Designing a nanobody against a bacterial YcfA-like protein

This site on the YcfA-like protein poses a mixed chemical problem. Its strands display aromatic and aliphatic side chains beside backbone groups available for hydrogen bonding, while the neighbouring loops and helical surface carry charges of both signs. A binder has to cover the greasy parts without leaving the polar ones buried and unpaired.

Target sequence: MGRLSNISGKQTVKIFEKFGYAVDHQTGSHIILWHESKPILSVPNHKELAPGLLRSLIRQAEITVDEFLGNK

Starting nanobody: QVQLVESGGGVVQTGDSLMLSCTVSGHPFRLLNLGWFRQTPRKQREFVAAIRWKDGDTIYGNSVKGRFTVSRDNAKNMVYLRMNSLKPEDTAVYFCAVLPNDISPGVSVEIVPYWGQGTQVTVSS

All structures and outcomes here are predicted by computation, and none has been checked by experiment. Numbering runs sequentially along each chain, not by an antibody scheme. Mutations are always in the binder, and each step is made from and compared with the incumbent, the best design so far.

At the start, binder H27 in CDR1 rests against target W34, P39 and I40 and hydrogen-bonds to the backbone of target H35 and K38. CDR3 lies across the strands, with binder I111 on target H30, binder P113 on target I32, and binder Y114 on target D24, H25, I32 and I40.

Step 1 makes L32N/E110D/I111P, and the modelled interaction gets weaker. In CDR1, N32 packs against target P39 and I40 and bonds to the latter's backbone. In CDR3, P111 stays on target H30 and adds a bond from its backbone to target S42. However, D110 loses the backbone pairing with target G28, and binder W53 leaves target P39. These losses may outweigh the new bonds, and the starting design stays.

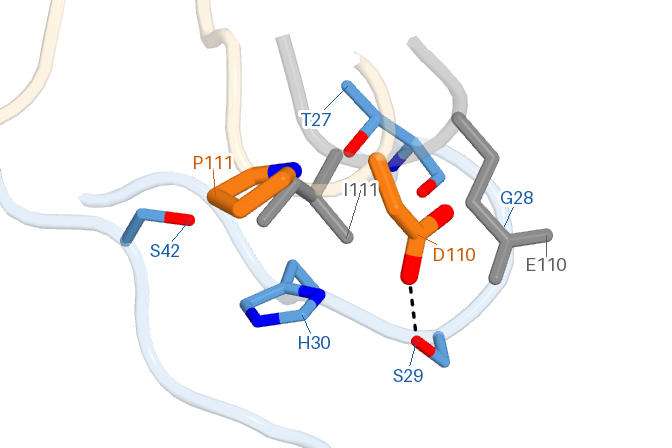
I111P and E110D near target T27, G28, H30 and S42, with old side chains gray, new ones orange and target residues blue. Dashes in these pictures mark polar contacts in a single prediction; the text follows the consensus of the predictions, so the two can differ.

Step 2, N101G/E110D/I111P, also weakens the modelled interaction. In CDR3, N101 bonds to the backbone of target S42 and leans on target Q60, whereas glycine, with no side chain, only grazes Q60. D110 gives up the backbone bonds to target T27 and G28, although P111 now touches T27 as well as H30.

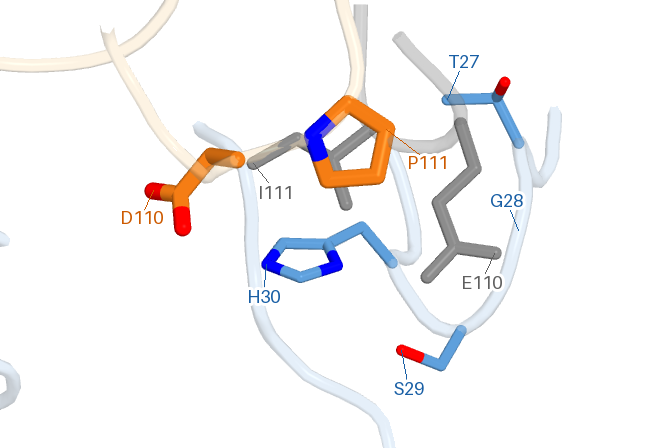
I111P and E110D beside target T27, G28, S29 and H30.

With P28T/K54S/E110D in step 3, the modelled interaction becomes much weaker. Beforehand, P28 in CDR1 only brushes target E36, as K54 in CDR2 does target R59. The variant cannot be placed reliably, so contacts offer no explanation, though losing proline might loosen CDR1.

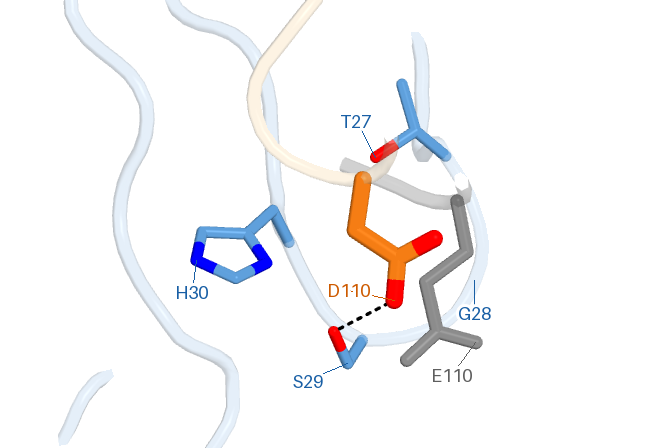
E110D with target T27, G28, S29 and H30.

Step 4 tries P28E/N101G/Y114F, and the predicted interaction is far weaker. E28 finds no steady partner, and G101 again forfeits the bond to target S42. Lacking the hydroxyl, F114 cannot bond to target D24, and its packing shrinks to target H25 and I40. Binder E110 also loses its pairing with target G28, so the cost cannot be assigned to one mutation.

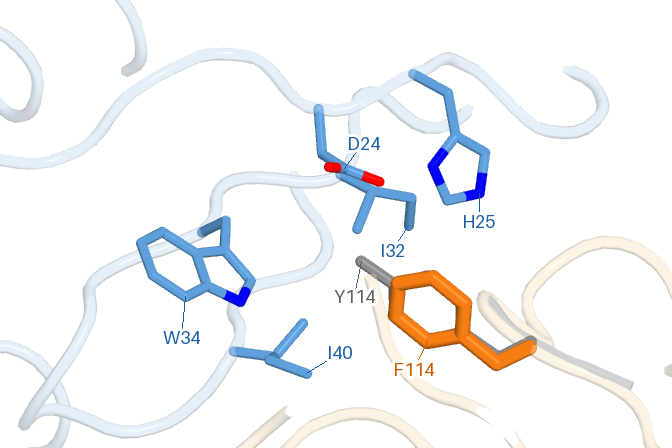
Y114F among target D24, H25, I32, W34 and I40.

L32I/P113S/Y114W, in step 5, sharply weakens the modelled interaction. The original P113 covers target I32 while its backbone bonds to target H25. Serine is more flexible and tryptophan needs more room than tyrosine, so CDR3 may no longer fit the strands, but no dependable pose emerges to confirm this.

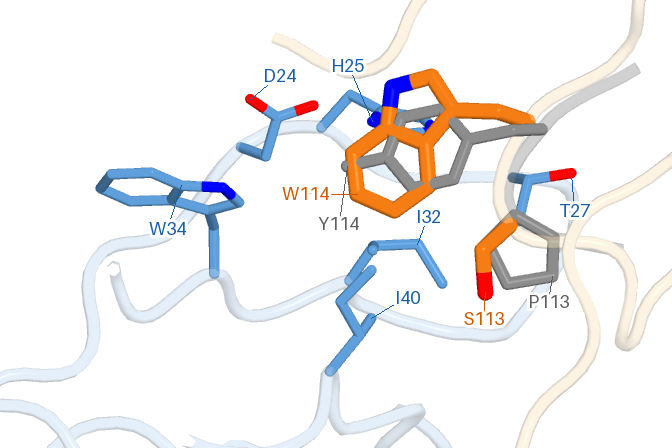
Y114W and P113S near target D24, H25, I32 and I40.

Step 6 introduces G26H/L32Y/N101Y, and the computed interaction gets much weaker. Binder G26 and L32 originally just skim target W34 and I40, respectively. Rings at these sites and in place of the N101 amide could crowd the interface, though the variant's placement is uncertain.

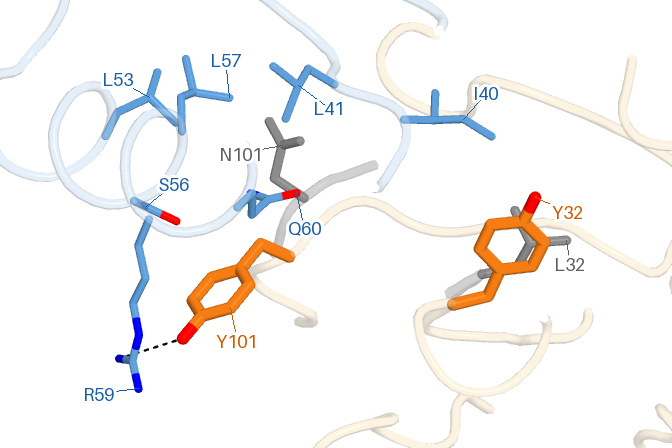
N101Y and L32Y with target I40, L41, L57 and Q60.

In step 7, L31R/V109A/E110D leaves the modelled interaction weaker. In CDR1, leucine's contact with target K38 gives way to an arginine that lies on target P39 and forms a salt bridge with target E62. CDR3 position 109 has no steady contact before or after, and D110 loses the pairing with target G28. A new charge pair does not ensure a net gain.

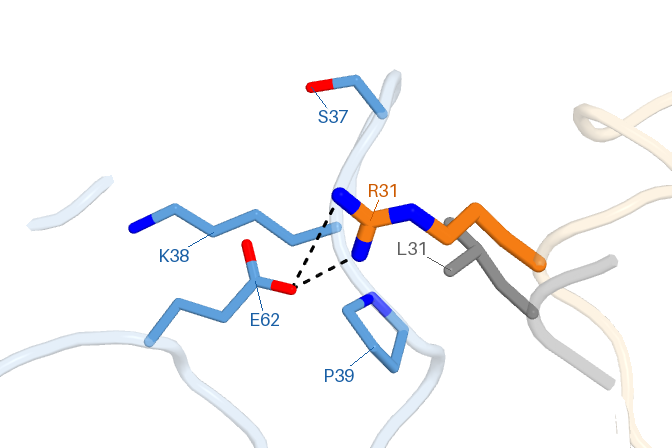
L31R beside target S37, K38, P39 and E62.

Step 8 brings L31S/I111L/P113L and a far weaker predicted interaction. It replaces the side chains that rest on target K38, H30 and I32, and no reliable arrangement results. Leucine preserves the hydrophobic character in CDR3, so loop shape, or the shortened side chain at binder position 31, may be the issue.

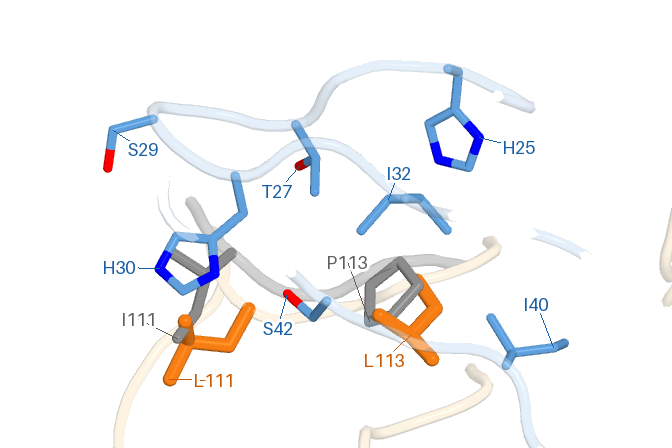
P113L and I111L near target H25, H30, I32 and S42.

For E110S/I111H/P113Y, step 9, the modelled interaction weakens greatly. Y113 keeps the backbone bond to target H25 and spreads over target I32, I40 and S42. Yet S110 and H111 scarcely reach target T27 and H30, and binder W53 leaves target P39. Accommodating the larger ring may displace the preceding stretch of CDR3.

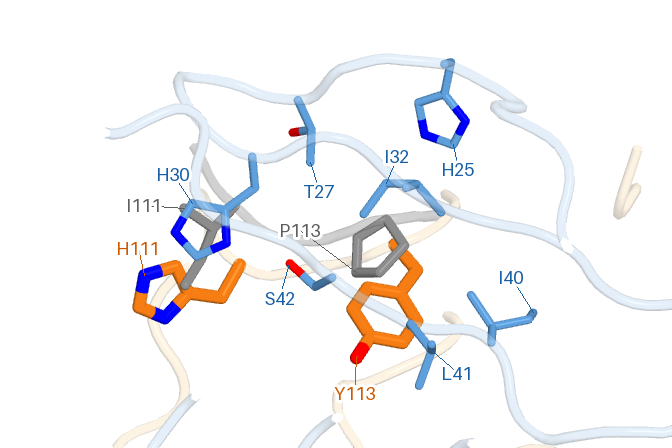
P113Y and I111H with target H25, H30, I32, I40 and S42.

Step 10 makes H27Y/P28S/E110N, and the computed interaction is much weaker. The variant has no trustworthy pose. Tyrosine is aromatic but longer than histidine and lacks its ring nitrogens, so it plausibly cannot reproduce the bonds to the backbone of target H35 and K38.

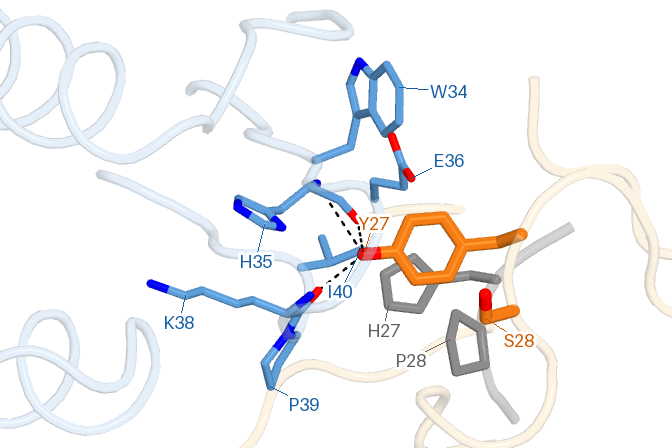
H27Y and P28S beside target W34, H35, E36, K38 and P39.

G26V/H27F/P113T in step 11 likewise weakens the modelled interaction by a wide margin, leaving the pose unresolved. The F27 side chain cannot hydrogen-bond at all, V26 restricts a previously flexible backbone, and T113 removes the ring over target I32. Any of these could contribute.

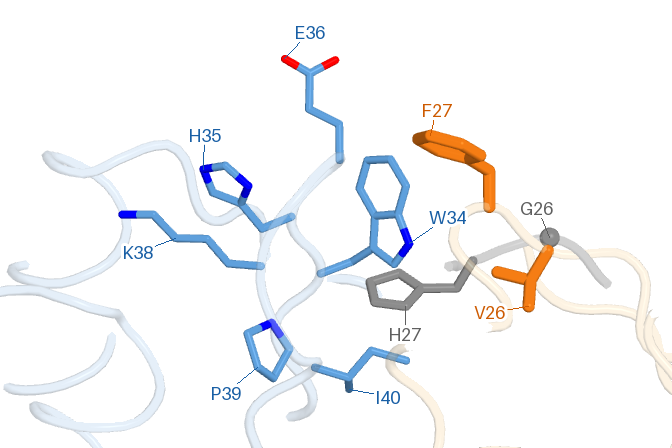
H27F and G26V near target W34, H35, K38 and I40.

Step 12, G26R/N101Q/E110L, gives a weaker predicted interaction, so the starting design remains the incumbent. R26, like glycine, hardly meets target W34. Q101 retains the bond to target S42 and adds packing on target S42 and L57. L110 keeps the bonds to target T27 and G28, which use its main chain and need no acidic side chain. These contacts do not account for the decline.

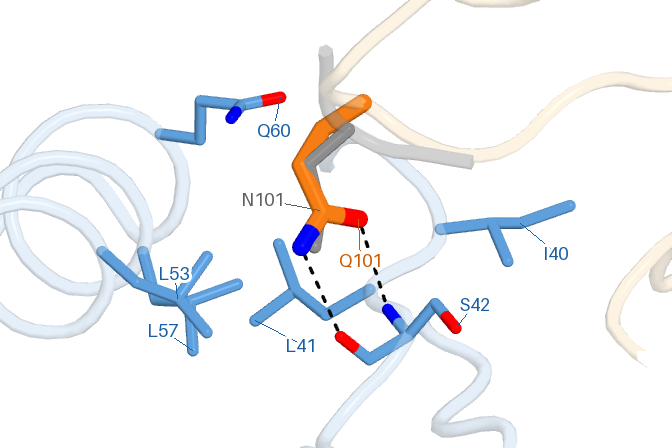
N101Q among target I40, S42, L57 and Q60.

Step 13 makes D102E/V109A/E110D, and the modelled interaction gets stronger. In CDR3, D102 has no steady partner, while the longer E102 just reaches L53 and S56 on the target helix. A109 makes no lasting contact, D110 preserves the bonds to target T27 and G28, and framework Q1 gains packing on target D24. Step 7 shares V109A/E110D, which points toward D102E without isolating it. All three mutations enter the new incumbent.

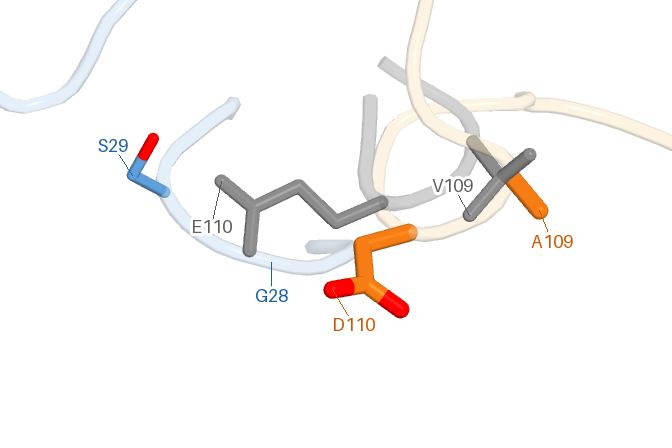
E110D and V109A beside target G28 and S29.

With G26A/N101D/D110E in step 14, the modelled interaction is far weaker. A26 loses the faint contact with target W34, and E110 loses the pairing with target G28. D101 touches target Q60 but no longer bonds to target S42, perhaps because aspartate lacks the amide donor. Binder H27, though unmutated, loses target W34 and its bonds to target H35 and K38, suggesting that CDR1 shifts. The step 13 design stays.

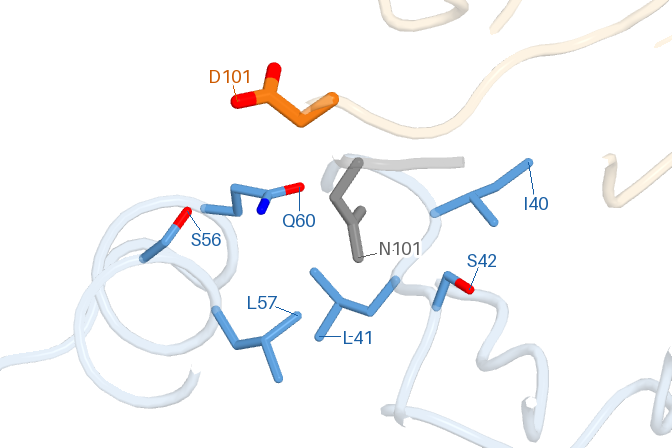
N101D with target I40, S42, L57 and Q60.

In step 15, K54E/I111P/Y114F strengthens the modelled interaction. Where lysine put a like charge near target R59, E54 forms a salt bridge. P111 holds target H30 and adds a backbone bond to target S42, while F114 trades the bond to target D24 for packing on target W34, which framework V2 now also touches. Binder D110 loses its pairing with target G28, so that bond appears dispensable here. I111P and Y114F each occur in earlier weaker variants, making the charge reversal a plausible but unproven cause. All three are carried forward.

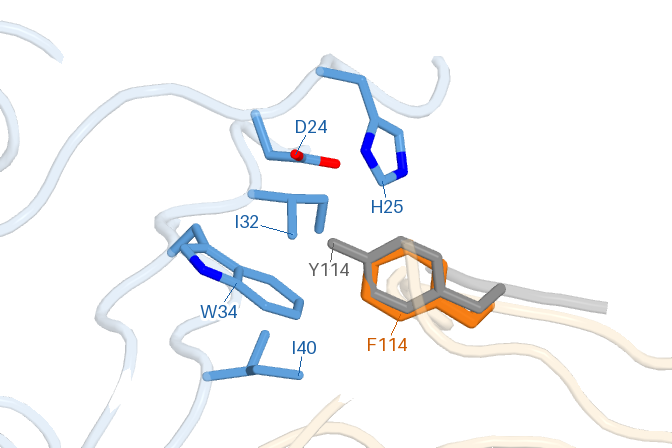
Y114F near target D24, H25, I32, W34 and I40.

Step 16 tries L32S/E102H/D110Y, and the predicted interaction becomes much weaker. In the incumbent, E102 lies against target L53, and D110 hydrogen-bonds to target S29 and H30. Replacing these carboxylates with rings may disrupt both patches, while S32 shortens a side chain near target I40. The variant has no reliable pose and is dropped.

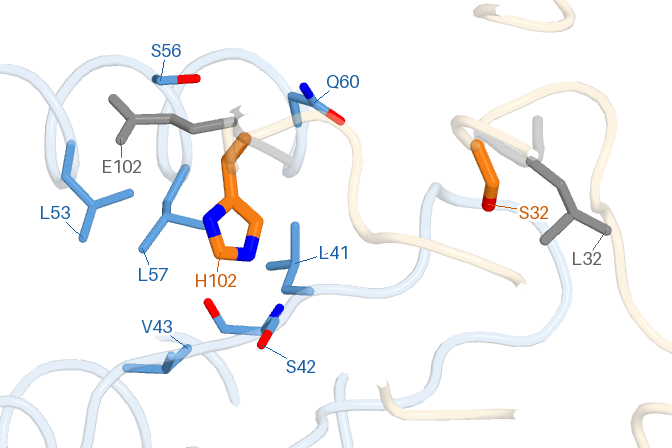
E102H and L32S, laid onto the earlier design's pose, near target S42, L53, S56 and Q60.

L31R/N101G/V107L, in step 17, makes the modelled interaction stronger. R31 exchanges leucine's contact with target K38 for packing on target P39, a bond to the backbone of target S37 and a salt bridge with target E62. G101 surrenders bonds to target I40, S42 and Q60, and CDR3 position 107 has no steady contact either way. Arginine's gains may outweigh glycine's losses, but both mutations appear in earlier weaker variants, so context seems to matter. This variant becomes the incumbent.

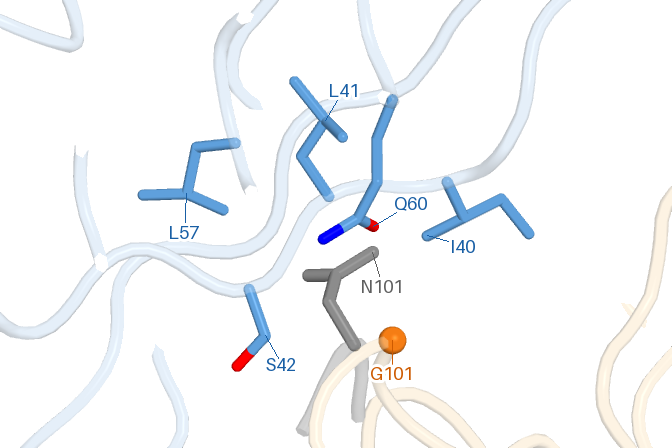
N101G beside target I40, L41, S42, L57 and Q60.

Step 18, G101S/P111I/F114G, greatly weakens the computed interaction. S101 adds a small polar group near target Q60, I111 undoes the proline on target H30, and G114 removes the ring covering target H25, W34 and I40. Losing that ring is a likely cost, though the variant cannot be positioned with confidence.

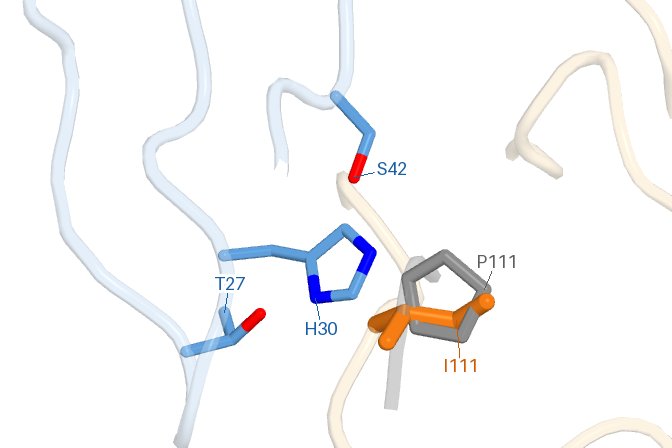
P111I with target T27, H30 and S42.

In step 19, H27Q/R31S/E102A leaves the modelled interaction far weaker. Glutamine lacks the ring that rests on target W34 and I40, serine cannot form the salt bridge with target E62, and alanine cannot make the bonds that E102 now forms with target S56 and Q60. With no dependable pose, their shares of the loss are unknown.

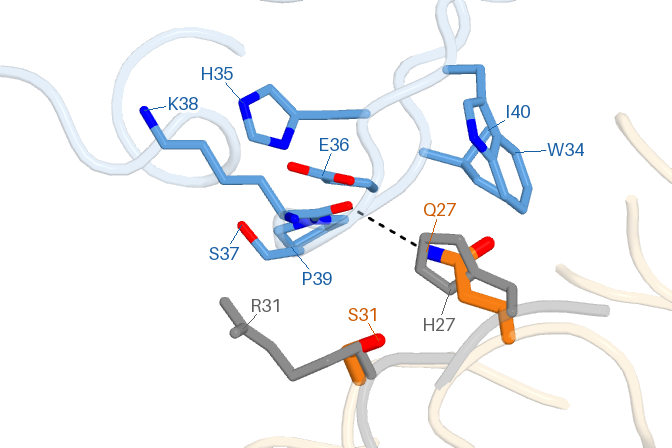
H27Q and R31S near target W34, H35, S37, K38 and P39.

The best design overall is the one from step 17, carrying L31R/K54E/N101G/D102E/V107L/V109A/E110D/I111P/Y114F. Its modelled interaction is far stronger than that of the starting nanobody, and its interface is predicted with confidence.

Final sequence: QVQLVESGGGVVQTGDSLMLSCTVSGHPFRRLNLGWFRQTPRKQREFVAAIRWEDGDTIYGNSVKGRFTVSRDNAKNMVYLRMNSLKPEDTAVYFCAVLPGEISPGLSADPVPFWGQGTQVTVSS

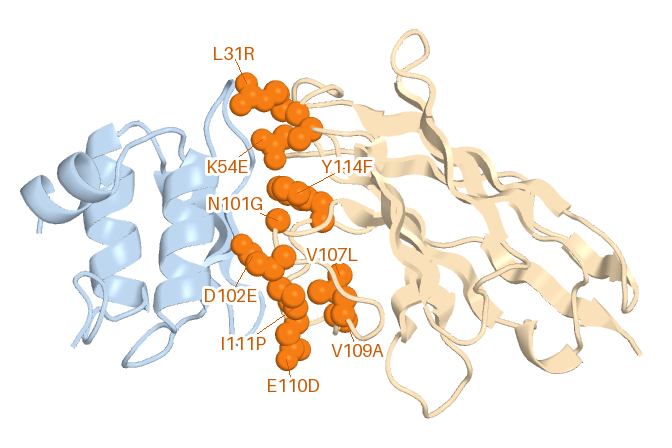
The whole final complex, with the target pale blue, the binder pale orange and side chains that differ from the start as orange spheres.

The predictions favor a binder that covers the target's strands with compact rings. Binder H27 combines packing on target W34 and I40 with bonds to the target backbone. Binder P111 and P113 sit on target H30 and I32 while their main chain bonds to target S42 and H25, and an aromatic at binder position 114 covers target H25, W34 and I40. Framework Q1 and V2 add to the cover of target W34. Binder position 110 holds target T27 through its backbone.

Around this core, the predictions favor complementary polar side chains: binder R31 facing target E62, binder E54 facing target R59, and binder E102 reaching target S56 and Q60. They disfavor every tested combination that replaces binder H27, P28 or P113, changes G26 or L32, or strips the ring from position 114. Because mutations arrive in groups, these preferences apply to combinations, and a new contact is best judged alongside those lost elsewhere.